# Mutations in a minibinder against the molybdopterin synthase catalytic subunit

The target is the molybdopterin synthase catalytic subunit from Pseudomonadota.

Target sequence: MILVSPADFSVADQIAALRQRTAGDAGALVSFTGYVRDYAQGQGTQSLYLEHYPGMCENEILSICQEAAARWSVLDYTVVHRVGELPLSEQIVLVAVASAHRGEAFRACEYIIDALKTRAPFWKRETLSDGQKFWVQQRESDTEKTEQWRHGDKGESA

Starting binder: GRRFFMITIYYEKNGVVYMFKAVNDILTIYIKDENKLIKIKLSDISKLKEVIPEEAARFFEEQLEEFLEELQ

All structures and binding changes described here come from computational prediction, not laboratory measurement.

## Trial 1: I7L

The starting binder is the first template, meaning the best design so far. Its I7, in strand 1, packs against target R139. For I7L, predicted binding is steady. Leucine keeps the contact, suggesting that either aliphatic shape suits the arginine's hydrocarbon stem.

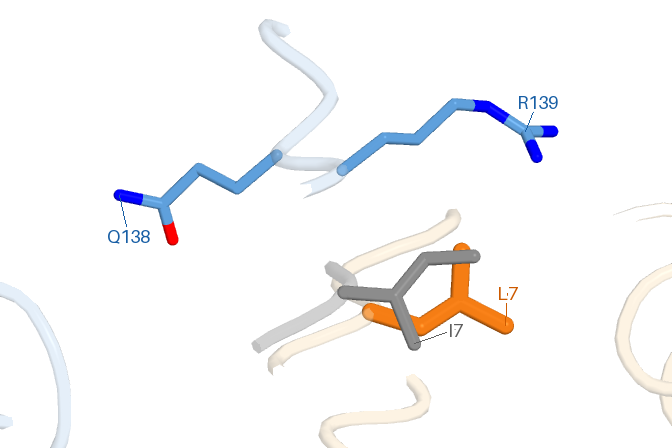
I7L near target Q138 and R139, with the old side chain gray, the new one orange and target residues blue. Throughout, dashed lines are the polar contacts of just the one model drawn; the text follows the consensus of the predictions, so the two can differ.

## Trial 2: Q63E

Binder Q63, in helix 2, hydrogen-bonds to target R139. According to the structural model, Q63E leaves binding essentially unaffected. Glutamate forms a salt bridge with the same arginine, apparently an even exchange for the neutral hydrogen bond.

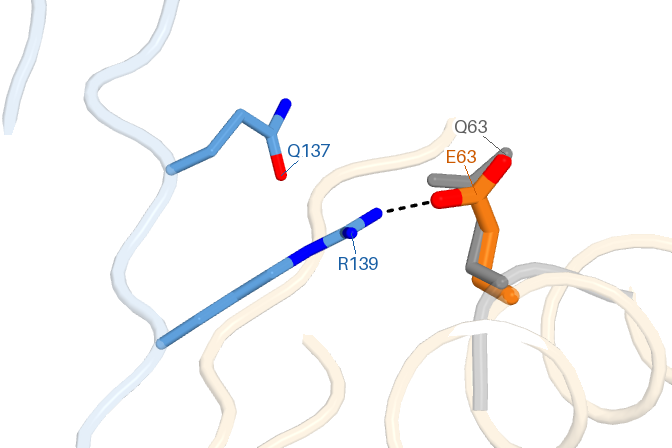
Q63E near target Q137 and R139.

## Trial 3: E70Y

Farther along helix 2, binder E70 only grazes target R139. E70Y keeps predicted affinity near the template's baseline. The tyrosine finds no lasting contact, and binder Q63 loses its hydrogen bond to R139. Small packing gains along the binder's N-terminal segment may compensate.

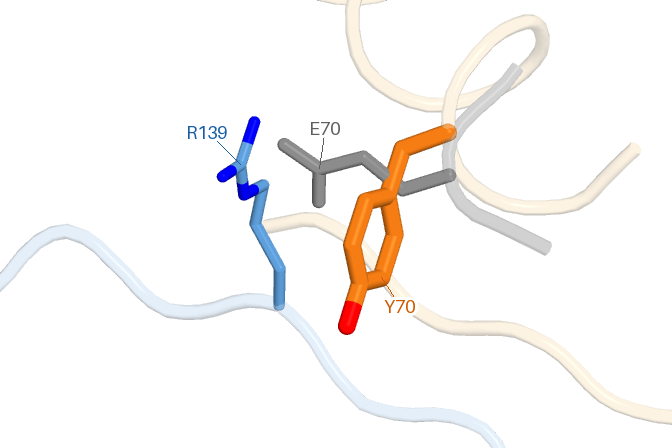
E70Y near target R139.

## Trial 4: F5R

Binder F5, in the loop before strand 1, lightly brushes target E140 and S141. The F5R variant is predicted to be about as able to bind as the template. Arginine forms salt bridges with target D114 and E140, packs against E140 and D142, and pairs its backbone with E140. The cost of desolvating the charges may cancel these gains.

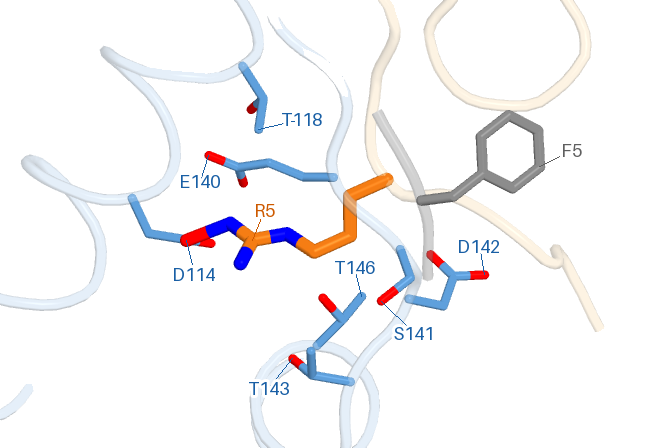
F5R near target D114, T118 and E140 to T143.

## Trial 5: F5T

The same lightly engaged phenylalanine becomes threonine. In the model, variant and template bind about equally. Threonine also just skims target E140 and S141, while binder E66 gains a salt bridge with target R139. Position 5 appears indifferent to side-chain size and charge.

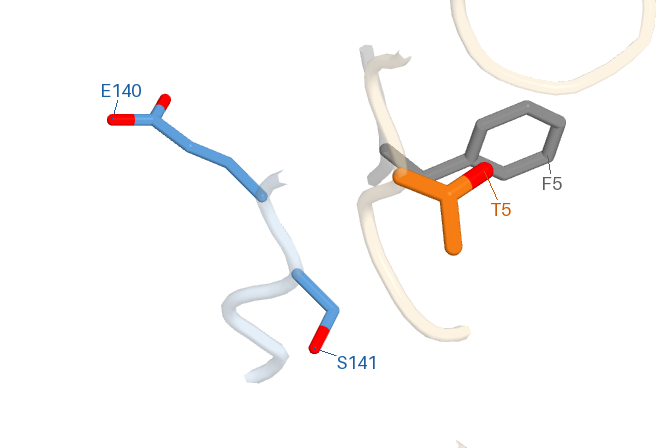
F5T near target E140 and S141.

## Trial 6: N35F

Binder N35, in strand 4, makes marginal contact with target Y53 and M56. Applied to the template, N35F is predicted to be roughly binding-neutral. The new ring packs against Y53, but perhaps buries too little surface to matter.

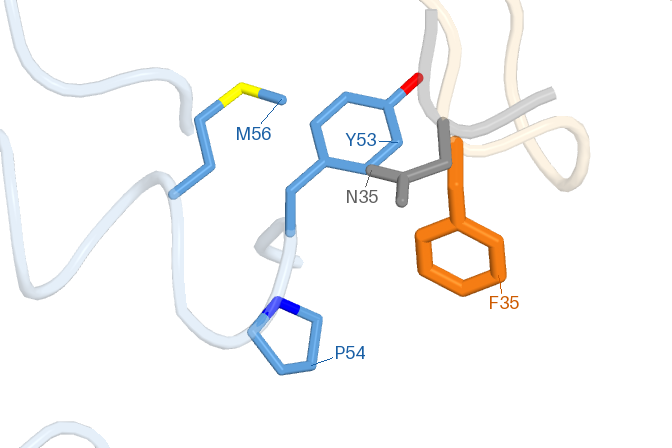
N35F near target Y53, P54 and M56.

## Trial 7: Y30W

Binder Y30, in strand 3, rests against target Y53, M56, P121 and W123. For Y30W, predicted binding is higher, and this variant becomes the template.

The pose shifts, and tryptophan packs against target E51, H52, Y53 and W123, giving up M56 and P121. Binder T8 gains a hydrogen bond to the target Q138 backbone, while binder Y10 loses one to the F122 backbone. The broader indole probably suits the aromatic surface of Y53 and W123, although the repositioning may also contribute.

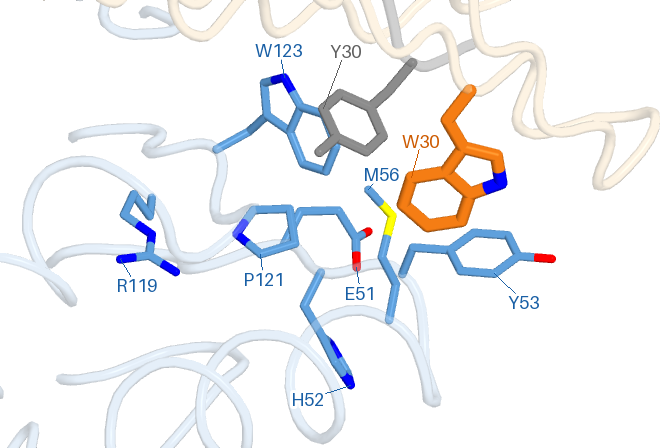
Y30W near target E51, H52, Y53, M56, P121 and W123.

## Trial 8: F5S, M6S and Y10V

Binder F5 lies at the interface margin near target E140 and S141. In strand 1, M6 packs against target T118, Q138 and E140 and pairs its backbone with E140. Binder Y10 contacts target W135 and has a backbone hydrogen bond to Q137. According to the structural model, F5S, M6S and Y10V together increase binding, and all three enter the template.

In the shifted pose, S5 stays peripheral. S6 keeps the E140 pairing and T118 packing, and adds a hydrogen bond to the T118 backbone. V10 retains the Q137 bond and packs against both W123 and W135. Smaller side chains may let the strand seat better, but this trial cannot apportion credit.

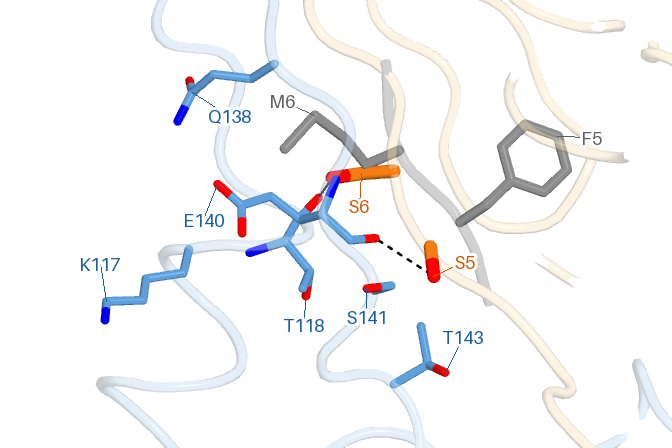
M6S and F5S near target K117, T118, Q138, E140 and S141.

## Trial 9: R2Q, V10R and K21L

Binder R2, near the N-terminus, has no persistent target contact, and V10 lies against target W123 and W135. Binder K21, in strand 2, hydrogen-bonds to the backbones of target T118 and A120 and packs against R119, P121 and W123. Relative to the template, the combination of R2Q, V10R and K21L lowers predicted affinity.

Q2 remains unengaged, R10 keeps only W135, and L21 keeps only P121. Leucine cannot replace lysine's hydrogen-bonding tip, and a charged arginine may suit the tryptophan surface poorly. Either could account for the decline.

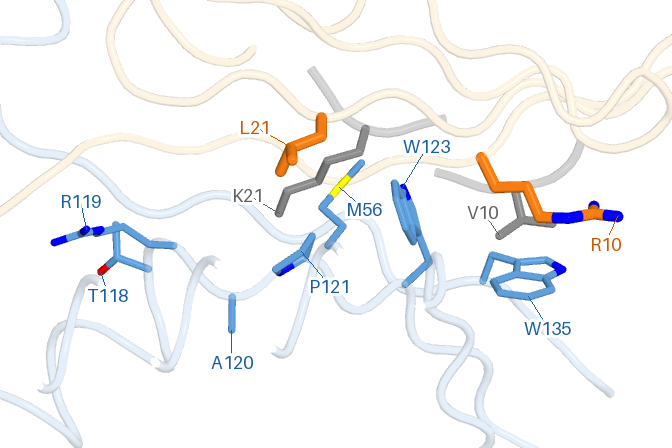
K21L and V10R near target T118 to P121, W123 and W135.

## Trial 10: L37T

Binder L37, in strand 4, packs against target Y53. The L37T variant is expected to be far less able to bind.

Threonine still touches Y53 and even hydrogen-bonds to it. However, the pose shifts, breaking the hydrogen bond from binder S6 to target T118, the packing of binder K21 on target W123, and the salt bridge from binder E66 to target R139. Leucine's nonpolar bulk may hold the binder in an orientation that supports these distant contacts.

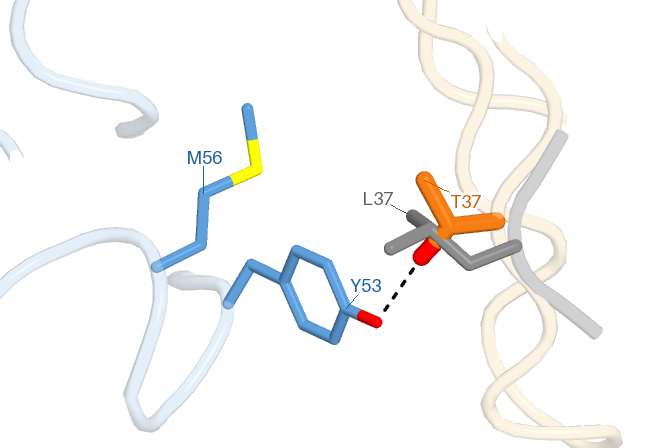
L37T near target Y53 and M56.

## Trial 11: F4K, V10Y and Q63E

In this template, binder F4 has no stable target contact, V10 sits on target W123 and W135, and Q63 only grazes target R139. Compared with the template, the variant carrying F4K, V10Y and Q63E is predicted to bind much more weakly.

The model cannot place it reliably, so its contacts offer no explanation. Q63E alone was neutral in the starting binder, which casts suspicion on the other two mutations without separating them.

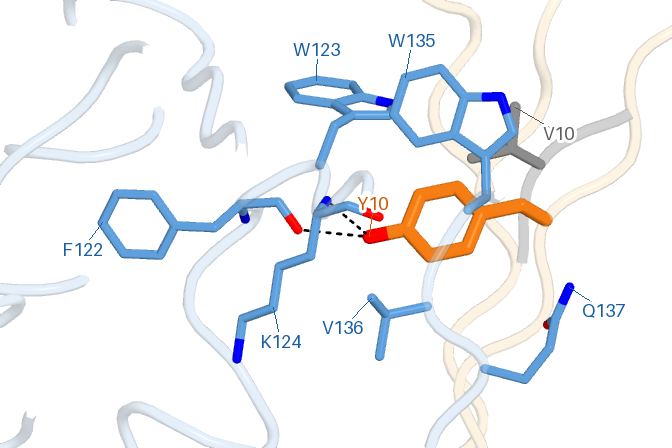
V10Y near target F122 to K124 and W135 to Q137.

## Trial 12: I9Y

Binder I9, in strand 1, packs against target Q137. Applied to the template, I9Y disfavors predicted binding. Tyrosine keeps Q137 and reaches target R139 with both packing and a hydrogen bond, but the pose moves and binder K21 loses target P121. Accommodating the ring may cost more than its new contacts return.

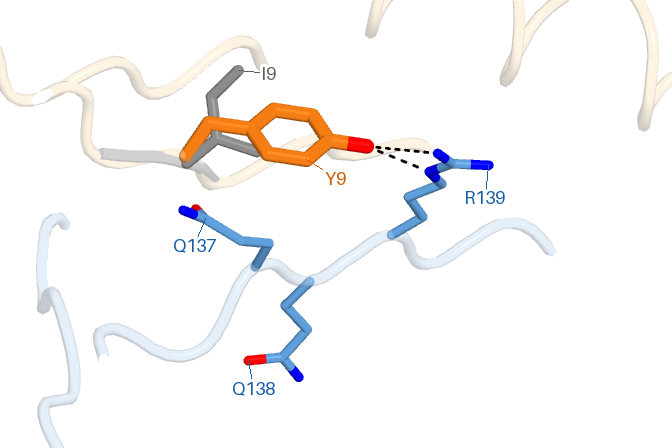
I9Y near target Q137, Q138 and R139.

## Trial 13: I38A

Binder I38, in strand 4, makes no sustained contact with the target. For I38A, predicted binding is higher, and the mutation joins the template.

Alanine does not engage the target either. The pose shifts: binder V17 replaces M19 against target W135, and binder K21 trades its hydrogen bond to target A120 for packing. These exchanges do not clearly explain the gain, which may arise indirectly from altered packing within the binder.

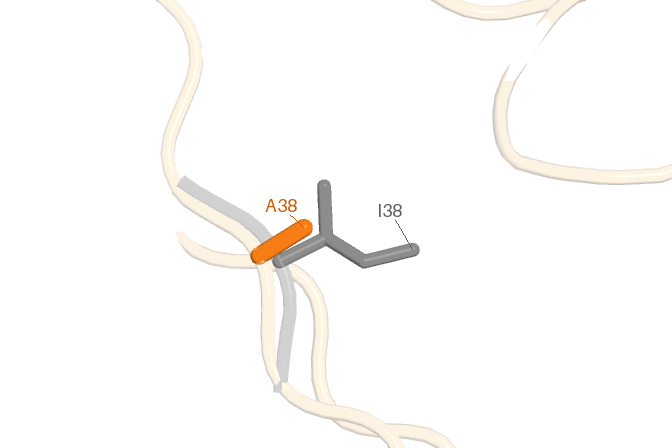
I38A, with the old binder laid onto the new pose and no target residue close enough to be drawn.

## Trial 14: V10Y

Binder V10 now packs against target W123 and W135, with backbone hydrogen bonds to Q137 and H151. According to the structural model, V10Y, which restores the starting residue, greatly decreases binding.

Tyrosine keeps both tryptophans, adds packing on target V136 and Q137, and hydrogen-bonds to the F122 and K124 backbones. Yet the pose shifts and the H151 bond disappears. Binder S6 loses its hydrogen bond to target T118, and binder T8 and M19 lose target W123 and E51, respectively. The ring probably displaces the surrounding strands. This isolated comparison supports valine here and suggests that V10Y contributes to the loss in trial 11.

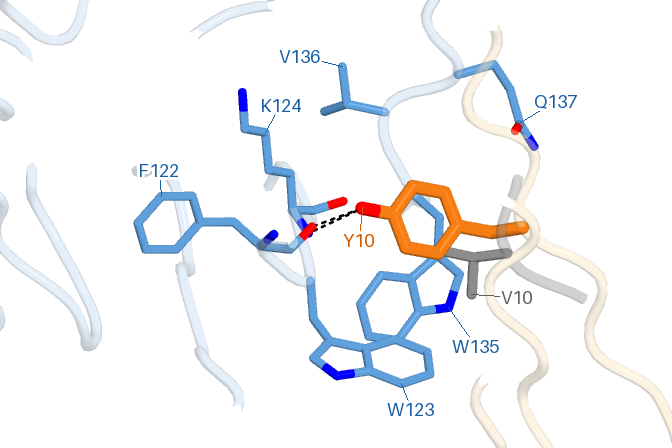
V10Y near target F122, W123, K124, W135, V136 and Q137.

## Trial 15: F4D

Binder F4, in the N-terminal loop, packs against target R119 in the current template. F4D keeps predicted affinity close to baseline. Aspartate only skims target T118, R119 and E140, forming no salt bridge, and binder Q63 loses its hydrogen bond to target R139. The phenyl contact seems dispensable.

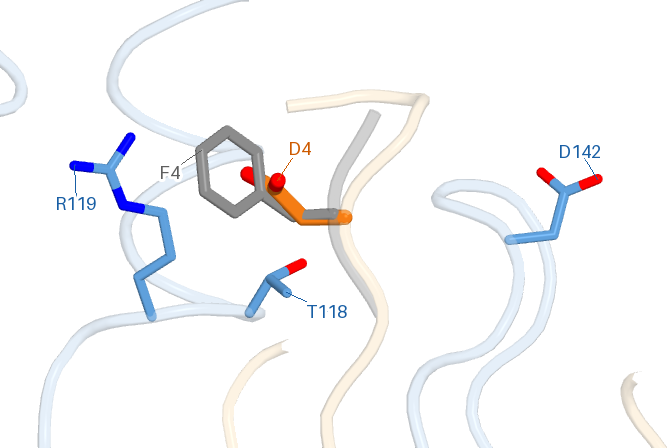
F4D near target T118, R119 and D142.

## Trial 16: R2H, E12V and Q63R

Binder R2 brushes target D142, while E12 in strand 1 hydrogen-bonds to target W135 and Q63 to target R139. With R2H, E12V and Q63R, the binder is predicted to be about as able to bind as before. H2 packs against target Y111, and V12 and R63 make only glancing contacts. Neither lost hydrogen bond appears essential, although opposing effects could cancel.

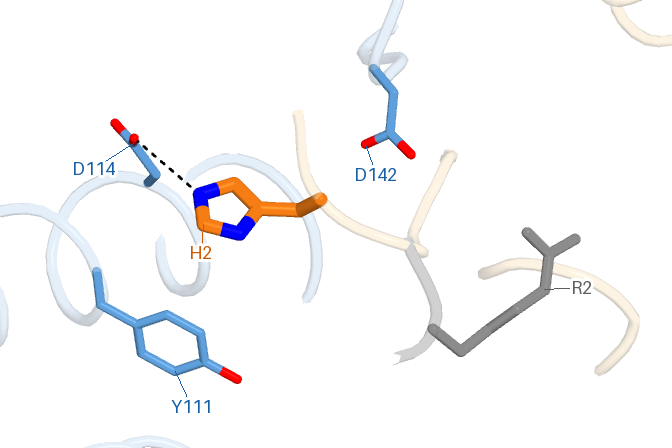
R2H near target Y111, D114 and D142, with the old binder laid onto the new pose.

## Trial 17: F4M, F20K and K21I

Binder F4 contacts target R119, and F20, in strand 2, has a backbone hydrogen bond to target W123. Binder K21 hydrogen-bonds to the target T118 backbone and packs along R119 to P121 and W123. Against the template, the variant with F4M, F20K and K21I binds far more weakly in the model.

The pose shifts, and M4 contacts target T118 and D142. I21 loses the target altogether, while K20 takes over R119 to P121. Binder V17 and M19 lose their tryptophan contacts as Y18 gains target E51 and W123. Strand 2 appears to present a different, less suitable set of side chains, though no single mutation can be blamed.

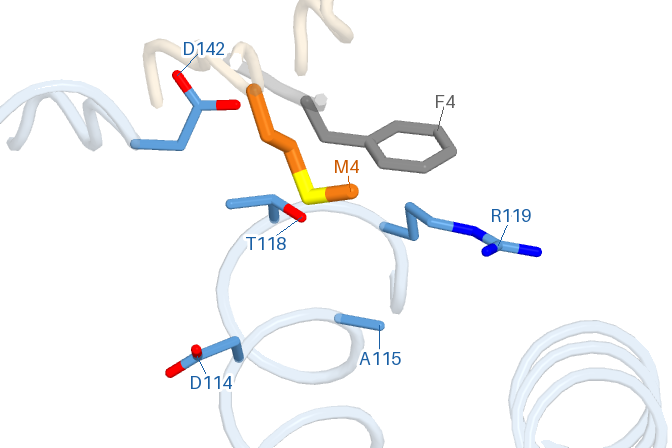
F4M near target D114, A115, T118, R119 and D142.

## Final design and target preferences

The best design overall comes from trial 13 and carries F5S, M6S, Y10V, Y30W and I38A. It is predicted to bind far better than the starting binder, with a confidently modelled interface.

Final binder: GRRFSSITIVYEKNGVVYMFKAVNDILTIWIKDENKLAKIKLSDISKLKEVIPEEAARFFEEQLEEFLEELQ

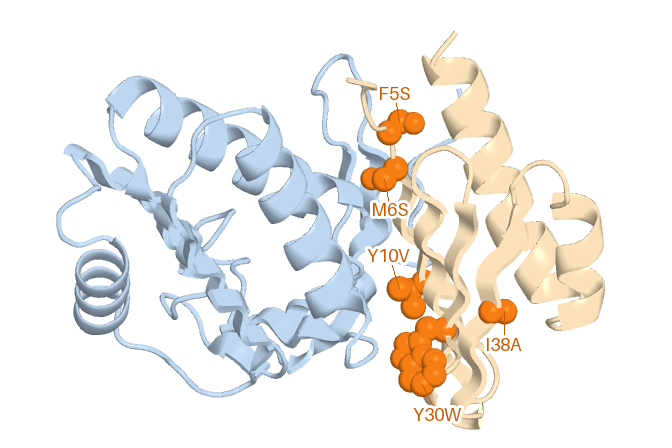
The final complex, with the target pale blue, the binder pale orange and side chains that differ from the start as orange spheres.

The predictions favor a binder whose first strand pairs with the target backbone, through S6 with E140 and T8 with Q138. Compact aliphatic residues suit binder positions 9 and 10, particularly valine at 10 against target W123 and W135. Around target Y53, the model prefers tryptophan to tyrosine at binder position 30 and leucine to threonine at 37. Away from the target, alanine is favored over isoleucine at 38.

Binder S6 and K21 both hydrogen-bond to the target T118 backbone, so a small hydroxyl and a long hydrogen-bond donor look suitable there, although neither is tested alone. Target R139 is surrounded by binder I7, Q63, E66, F67 and E70, and the single mutations tried at 7, 63 and 70 are tolerated. Binder positions 4, 5 and 35 also appear permissive.

The predictions argue against tyrosine at 9 or 10, a small polar residue at 37 and, less certainly, an aliphatic residue at 21. Extra hydrogen bonds and salt bridges do not by themselves improve modelled binding, and several variants that add them lose contacts elsewhere as the pose moves.